User: The target is succinate dehydrogenase from Rhodobacterales, possibly just one domain of it.

Target sequence: MRRVTLIIASLAALGACSELSAEGDRIARASAKGVVNGVVANQFPGMNVAPITDCIIDNAAISEVYMIAEAAVVGPTPATSQLILDIAQRPATVECAANTALDSVLLGVR

Starting antibody Fv: VH: EVQLQQSGTVLARPGASVKMSCEASGYIPTFSIMHWVKQRPGQGLEWIGAISLLSGNTSYIQKFKGKAKLTAVTSTTSVYMELSSLTNEDSAVYYCTLTDIPLLENYWGQGTLVTVSA VL: EIVLTQSPVTLSVTPGDSVSLSCRASRDINIFLHWFQQTSHESPRLLIKYATIRDSGIPSRFSGSGSGTDFTLSINSVETEDFGMYFCQQVFNTPLTFGGGTKLEIK

Backbone model:
Amino acid sequence: MRRVTLIIASLAALGACSELSAEGDRIARASAKGVVNGVVANQFPGMNVAPITDCIIDNAAISEVYMIAEAAVVGPTPATSQLILDIAQRPATVECAANTALDSVLLGVR
Amino acid sequence: EVQLQQSGTVLARPGASVKMSCEASGYIPTFSIMHWVKQRPGQGLEWIGAISLLSGNTSYIQKFKGKAKLTAVTSTTSVYMELSSLTNEDSAVYYCTLTDIPLLENYWGQGTLVTVSA
Amino acid sequence: EIVLTQSPVTLSVTPGDSVSLSCRASRDINIFLHWFQQTSHESPRLLIKYATIRDSGIPSRFSGSGSGTDFTLSINSVETEDFGMYFCQQVFNTPLTFGGGTKLEIK
């Protein structure tokens, strides 16, 4: 009875939840992007950090995106900054940033 | 469905402090944030601050920094707001409201009336 | 702080009229705007979230539009239970802020 109820609720919720979950994920990523921009800008004053931000968000787990997005409402903490920096140091993030290195951020050249 | 039950009416004197509660019941989503909102009679809504039920992190609008203090008790999903150094301008209805970032849900408590008079 | 300016301050209409309420943000807030309704002495209720998404159980006569700095709440064929206060709120970043409100009243 209880497992059948969960399956039926999951199937109906999966359809609606998948659309809401995908929309919610997109909204959370947009919100997290603002937070990451702020943290990264503090590390690289006066630079356009948007390309690095995209690399960080793209290489974050969804749960990490939600934790970062929370900071848009309750403010970033040292733990928020550390999480963002940890993601920035991942091999995939570094590779993403290196592929955008011809942009102005990493090389600082014309 | 989430329900928010707020503590009862408070009558206080100027200079005192008041601590009011908001208890959430039902299924509480993981990334829930409890907000507090002030409304003076015949006036609009004023955001005070918020607390994450997951992390306990808080944020306040500048006007309420040092005036309001938000705390949470994770074992009961209760949130408290303490207002200090009360003045007549603190006489208002105070609402708690819960948002769930991933599911975009919103719930409101019934409000707590605070009256400050000499 | 992000300032939200609502207009008009008061809107007097007859049931059955269609209306639009405006909320203007002092800076780009993308889609991070909510609309709330408050009737009588009740708690506010969420109508529209993230500029365009109706909350569960909200009648289809309510719709939201806009992004960036200019946002609109539309009510198609106002009903008697719709009279009251309408507030926009930005949730783009802390501190969160509300607009001053629009009073929808019967003509």

Model: All structures and binding outcomes here are computed predictions rather than measurements.

User: Numbering runs sequentially along each chain, with H: for heavy, L: for light and no prefix for the target. What does P to E at position H:102 do?

Model: This mutant comes out ahead in the prediction. The proline, in CDR-H3, only grazes G24 and Y66, whereas the glutamate rests against Y66. H:F31 also reaches S63, and H:L104 meets E23 and G24. No salt bridge appears, so the benefit may come from a longer side chain and a less constrained backbone letting the loop settle. This becomes the current lead.

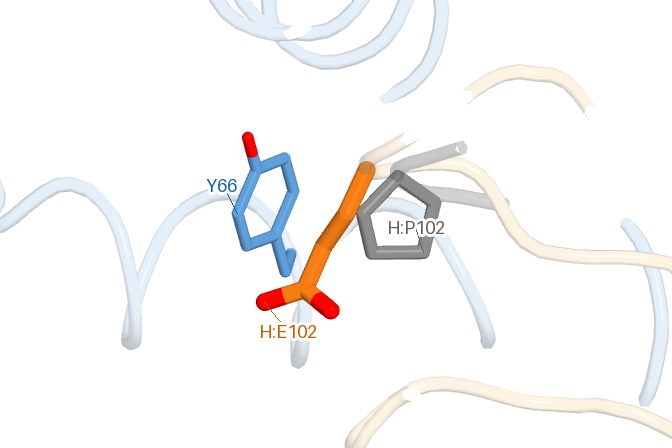
P to E at H:102 beside target Y66, with the old side chain gray, the new one orange and the target blue. The close-ups each come from a single predicted structure, whose polar contacts are dashed; the text follows the consensus of the predictions, so the two can differ.

User: What about I to V at position H:101?

Model: It falls far behind the current lead. Valine keeps this CDR-H3 residue's contacts with A28 and Y66. Elsewhere, H:S52 gains packing against E70, but L:T94 loses a hydrogen bond to the V73 backbone. A side chain one carbon shorter may seat the antibody differently, with effects reaching the light chain.

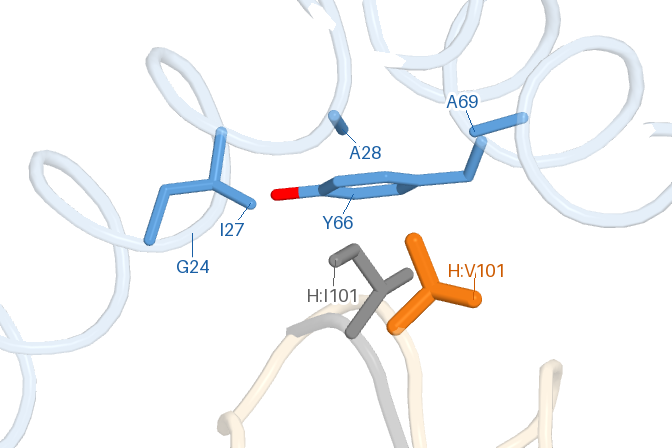
I to V at H:101 among target G24, I27, A28, Y66 and A69.

User: And I to T at position H:51, with T to S at position L:94?

Model: The pair comes out ahead, and both mutations join the current lead. Position H:51, in CDR-H2, only brushes V74 with either residue. In CDR-L3, H-bonding and packing are likewise preserved: L:S94, like the threonine, bonds backbone to backbone with A72, bonds to the V73 backbone and lies against V73. These contacts do not explain the gain, and neither mutation can be credited alone.

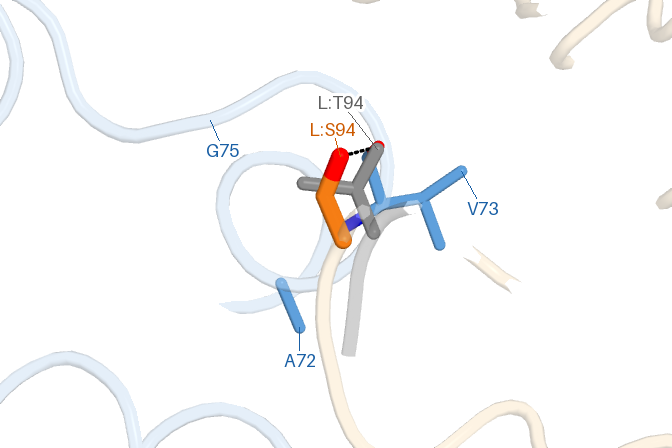
T to S at L:94 with target A72, V73 and G75.

User: How does S to N at position H:52 fare?

Model: The prediction puts it far behind. Asparagine keeps the serine's hydrogen bond to E70 and adds contact with V74, but the pose shifts. Its CDR-H2 neighbours are affected, with H:S55 losing its hydrogen bond to E70 and H:N57 its contact with V74. The larger amide probably crowds a spot that suits a small hydroxyl.

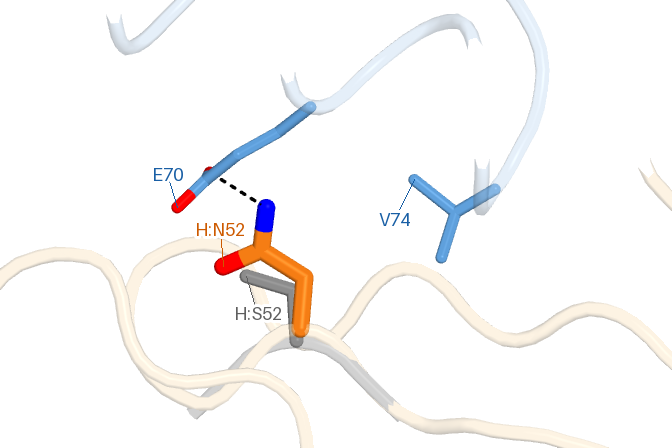
S to N at H:52 near target E70 and V74, with the old binder laid onto the new pose.

User: What happens with F to Y at position L:92 and S to L at position L:94?

Model: This CDR-L3 mutant also lands far behind. L:F92 skims A72, while the tyrosine has no stable partner. Leucine at L:94 touches A72 and V73 but loses the hydrogen bonds to both. H:S59 picks up a bond to the V73 backbone, H:I101 moves from A28 and Y66 to A69 and E70, and H:F31 leaves S63. Losing the polar anchor that serine or threonine provides is a plausible cause, though the two mutations are not separated.

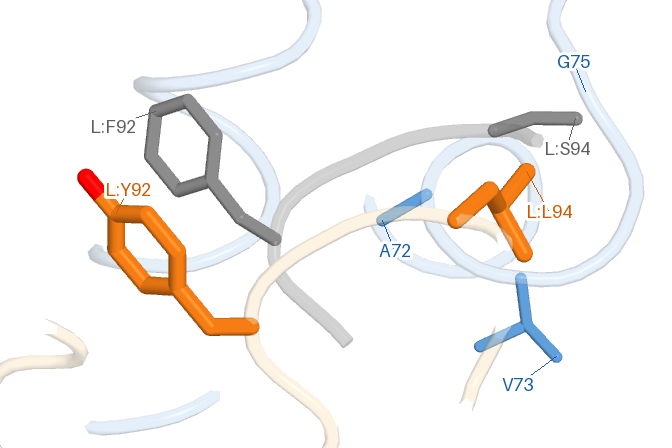
S to L at L:94 and F to Y at L:92, with target A72, V73 and G75.

User: What of H to S at position H:35, plus L to I at position H:103?

Model: Together they come out behind. The CDR-H1 histidine has a faint contact with V73 that serine lacks, while either residue at H:103, in CDR-H3, just grazes target L20. H:F31 loses S63 and M67. The histidine might help support CDR-H1, but either mutation could be responsible.

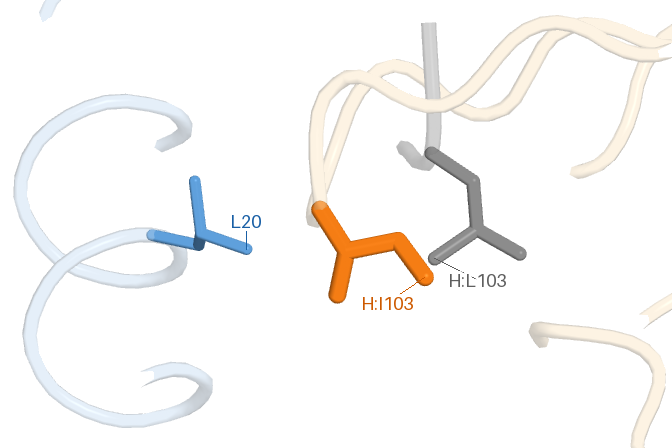
L to I at H:103 beside target L20.

User: How about L to M at position H:104 and F to L at position L:32?

Model: They come out about level with the current lead, which stays unchanged. In CDR-H3, methionine keeps G24 and trades I27 for E23. In CDR-L1, leucine keeps S31 but gives up the phenylalanine's contact with A30. H:F31 also leaves S63. Both replacements are hydrophobic, which may be why the pair is tolerated.

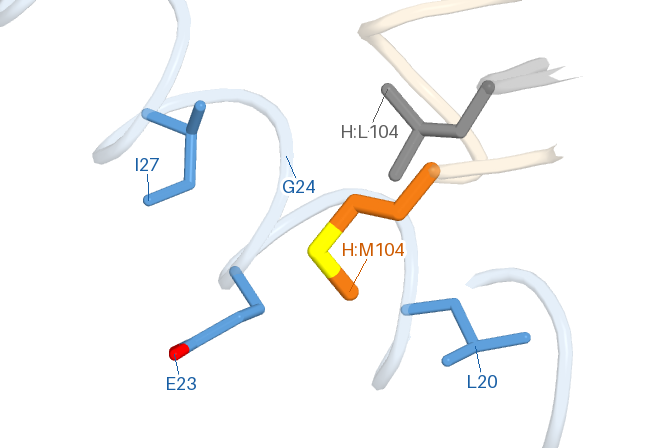
L to M at H:104 with target L20, E23, G24 and I27.

User: And I to L at position H:101, with N to A at position L:93?

Model: The prediction shows little difference, so neither is kept. Leucine lies against E70 instead of I27, A28 and Y66, and H:L104 loses I27. Position L:93, in CDR-L3, stays at the fringe of A72. Given the valine result, side-chain size may matter more at H:101 than exact branching, although the second mutation could mask an effect.

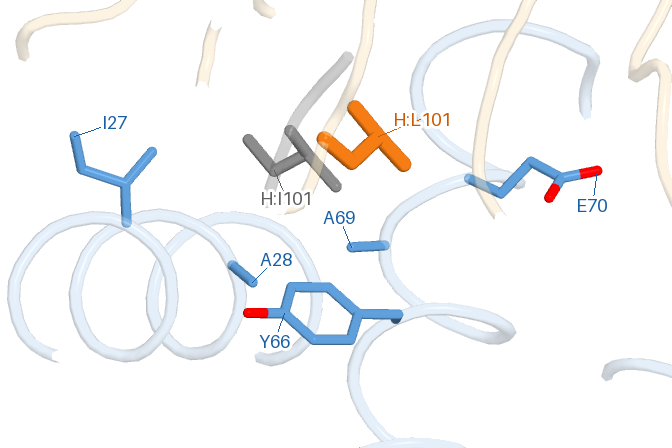
I to L at H:101 among target I27, A28, Y66, A69 and E70.

User: What do F to M at position H:31 and Y to F at position L:50 do?

Model: They put the mutant far behind. H:F31, in CDR-H1, spans S63, Y66 and M67, but methionine reaches only Y66. In CDR-L2, either ring at L:50 meets I27. The pose shifts: H:I33 loses E70, H:N57 loses V74, H:I101 exchanges A28 for A69 and E70, and H:E102 gains a hydrogen bond to Y66. Removing the broad ring at H:31 may unsettle the fit, but the missing tyrosine hydroxyl could also contribute.

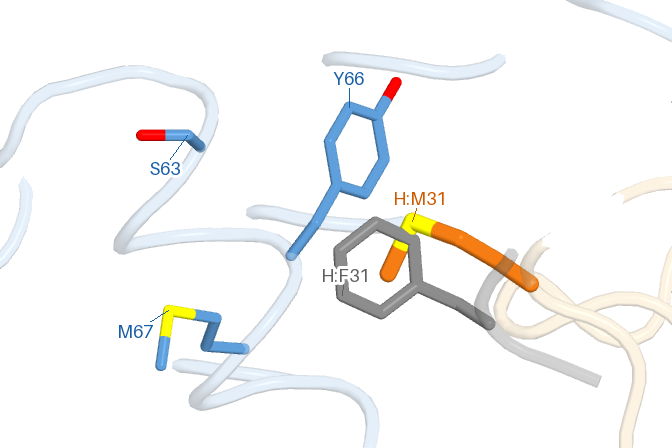
F to M at H:31 beside target S63, Y66 and M67.

User: What about L to I at position H:104?

Model: It runs about even with the current lead and is not adopted. Isoleucine retains G24 and I27 and adds E23. As with methionine, this patch seems to accept different hydrophobic shapes, and an extra contact need not improve predicted binding.

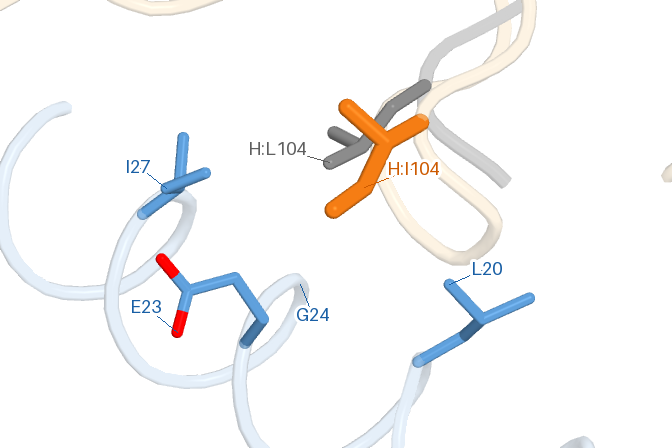
L to I at H:104 with target L20, E23, G24 and I27.

User: How does Y to V at position L:50 turn out?

Model: This one comes out behind. Valine still touches I27, while H:N57 gains a hydrogen bond to E70 and H:I101 reaches A69. The contacts alone do not account for the drop, though a small branched side chain probably covers I27 less fully than an aromatic ring.

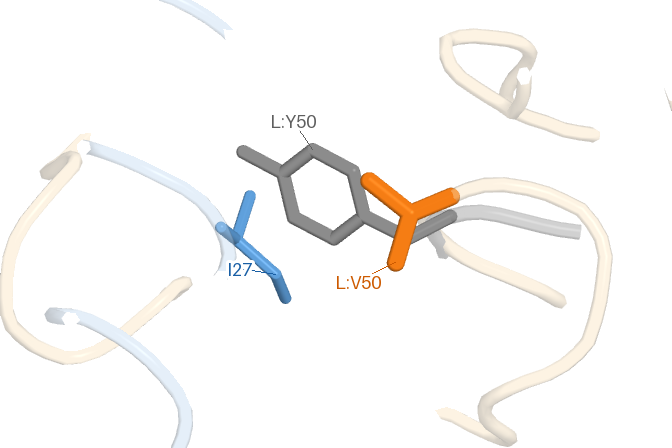
Y to V at L:50 beside target I27.

User: And F to L at position H:31, with S to R at position H:59?

Model: That mutant trails far behind in the prediction. Leucine holds Y66 but lets go of S63 and M67. Arginine, in CDR-H2, contacts V74 as the serine does. Around E70, H:N57 gains a hydrogen bond and H:I33 loses contact. Reduced coverage at H:31 and a bulky, charged residue beside nonpolar V74 could both play a part.

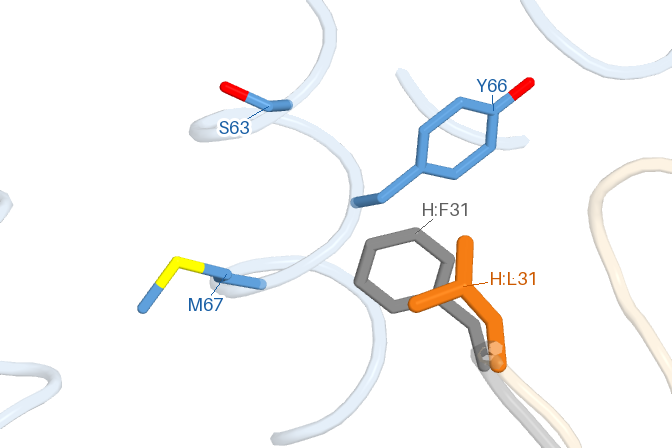
F to L at H:31 with target S63, Y66 and M67.

User: What does L to R at position H:54 do?

Model: It comes out ahead and becomes the current lead. The CDR-H2 leucine has no lasting contact with the target, whereas arginine lies along M67 and forms a salt bridge with E70. Its long hydrocarbon stem suits methionine, and its positive tip complements glutamate. That apparently outweighs H:F31 leaving S63 and H:S55 losing its hydrogen bond to E70.

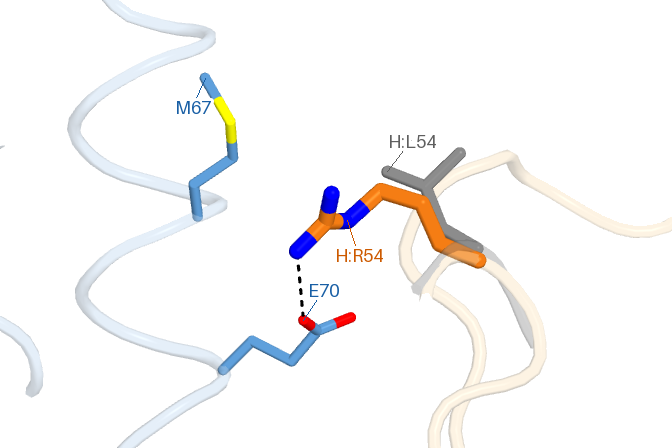
L to R at H:54 beside target M67 and E70.

User: What about F to L at position H:31 by itself?

Model: The prediction places it behind. Leucine keeps Y66 but loses M67, and H:I33 loses E70, although H:S55 regains its hydrogen bond there. This isolates a cost of replacing the phenylalanine. Every mutant at H:31 shrinks its reach to Y66, suggesting that the ring is what spans these helical residues.

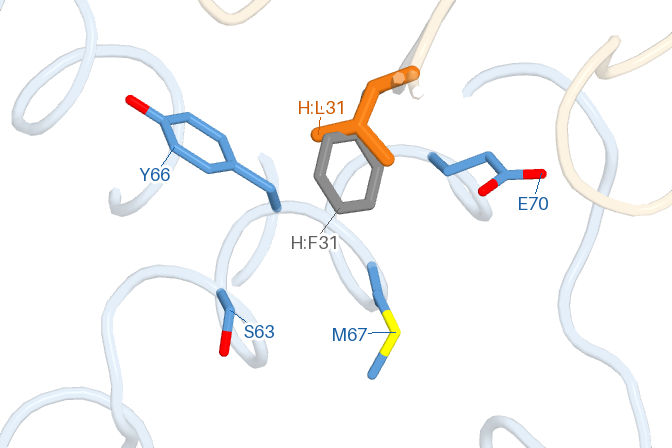
F to L at H:31 with target S63, Y66, M67 and E70.

User: How about N to D at position H:57?

Model: It is roughly a tie, so asparagine stays. Both residues rest against V74 from CDR-H2, and H:F31 recovers S63. Their similar shapes may matter more for this contact than their difference in charge.

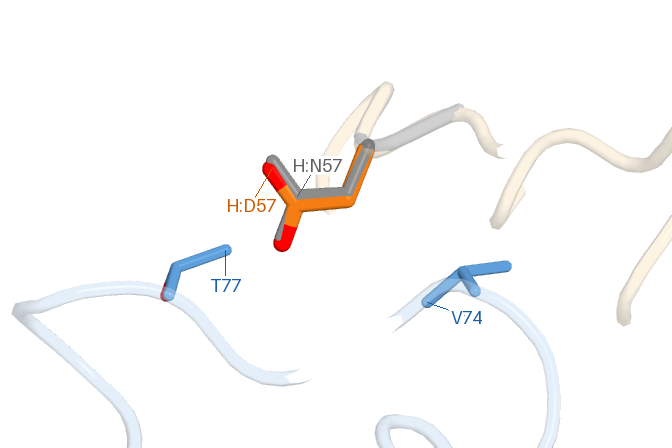
N to D at H:57 near target V74 and T77.

User: And D to Q at position H:100?

Model: The mutant comes out neither ahead nor behind, and the current lead stands. Neither residue at this CDR-H3 position steadily engages the target, which may explain why removing the charge matters little. H:I101 gains contact with E70 without evident benefit.

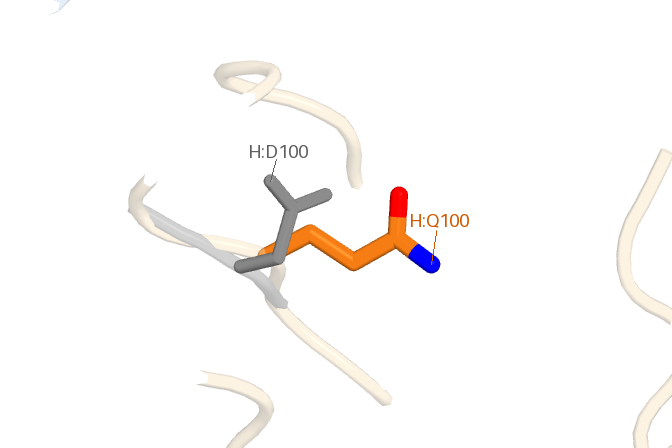
D to Q at H:100, with no target residue close enough to draw.

User: What happens with S to T at position H:55?

Model: It stays about level and is not carried forward. Either hydroxyl side chain in CDR-H2 only skims E70. H:I101 gains A69 and E70 while H:R54 loses M67, changes that may offset each other.

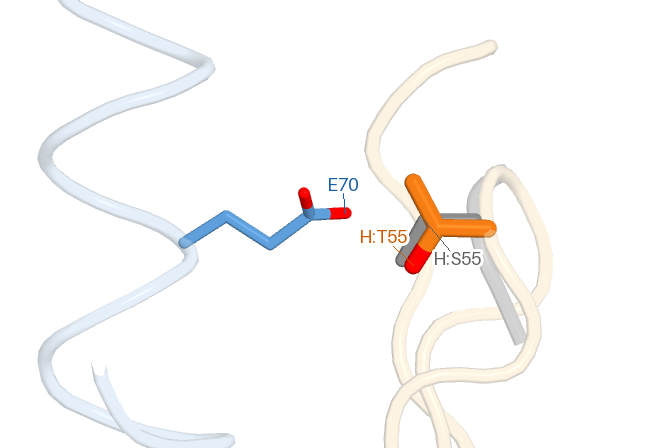
S to T at H:55 beside target E70.

User: Which design is best overall, and what does this target want from a binder?

Model: The best is the current lead, which comes out far ahead of the start and has a confidently predicted interface. It carries P to E at H:102, I to T at H:51, T to S at L:94 and L to R at H:54.

Final design: VH: EVQLQQSGTVLARPGASVKMSCEASGYIPTFSIMHWVKQRPGQGLEWIGATSLRSGNTSYIQKFKGKAKLTAVTSTTSVYMELSSLTNEDSAVYYCTLTDIELLENYWGQGTLVTVSA VL: EIVLTQSPVTLSVTPGDSVSLSCRASRDINIFLHWFQQTSHESPRLLIKYATIRDSGIPSRFSGSGSGTDFTLSINSVETEDFGMYFCQQVFNSPLTFGGGTKLEIK

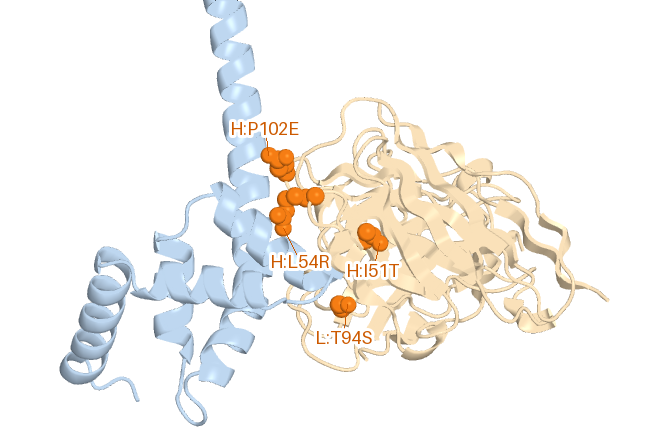
The whole final complex, with the target pale blue, the binder pale orange and side chains that differ from the start as orange spheres.

The predictions favor covering target Y66 and M67 with an aromatic ring at H:31, supported at Y66 by an isoleucine-sized hydrophobic residue at H:101 and glutamate rather than proline at H:102. For target E70, they favor a small hydrogen-bonding serine at H:52 and a long, positive arginine at H:54.

At target A72 and V73, the favored designs have a small hydroxyl residue at L:94 bonding to the backbone, while H:I33, H:N57 and H:S59 cover the V73 and V74 patch. Along the helix from E23 to S31, tyrosine is preferred to valine at L:50, with H:L104, L:F32 and L:I53 supplying further packing.

The modelled interface tolerates the similar residues tried at H:55, H:57, H:100 and H:104, without gaining from them. The predictions argue against removing the rings at H:31 or L:50, shortening H:101 or enlarging H:52. Less certainly, because the evidence comes from paired mutations, they also disfavor leucine at L:94, arginine at H:59 and serine at H:35.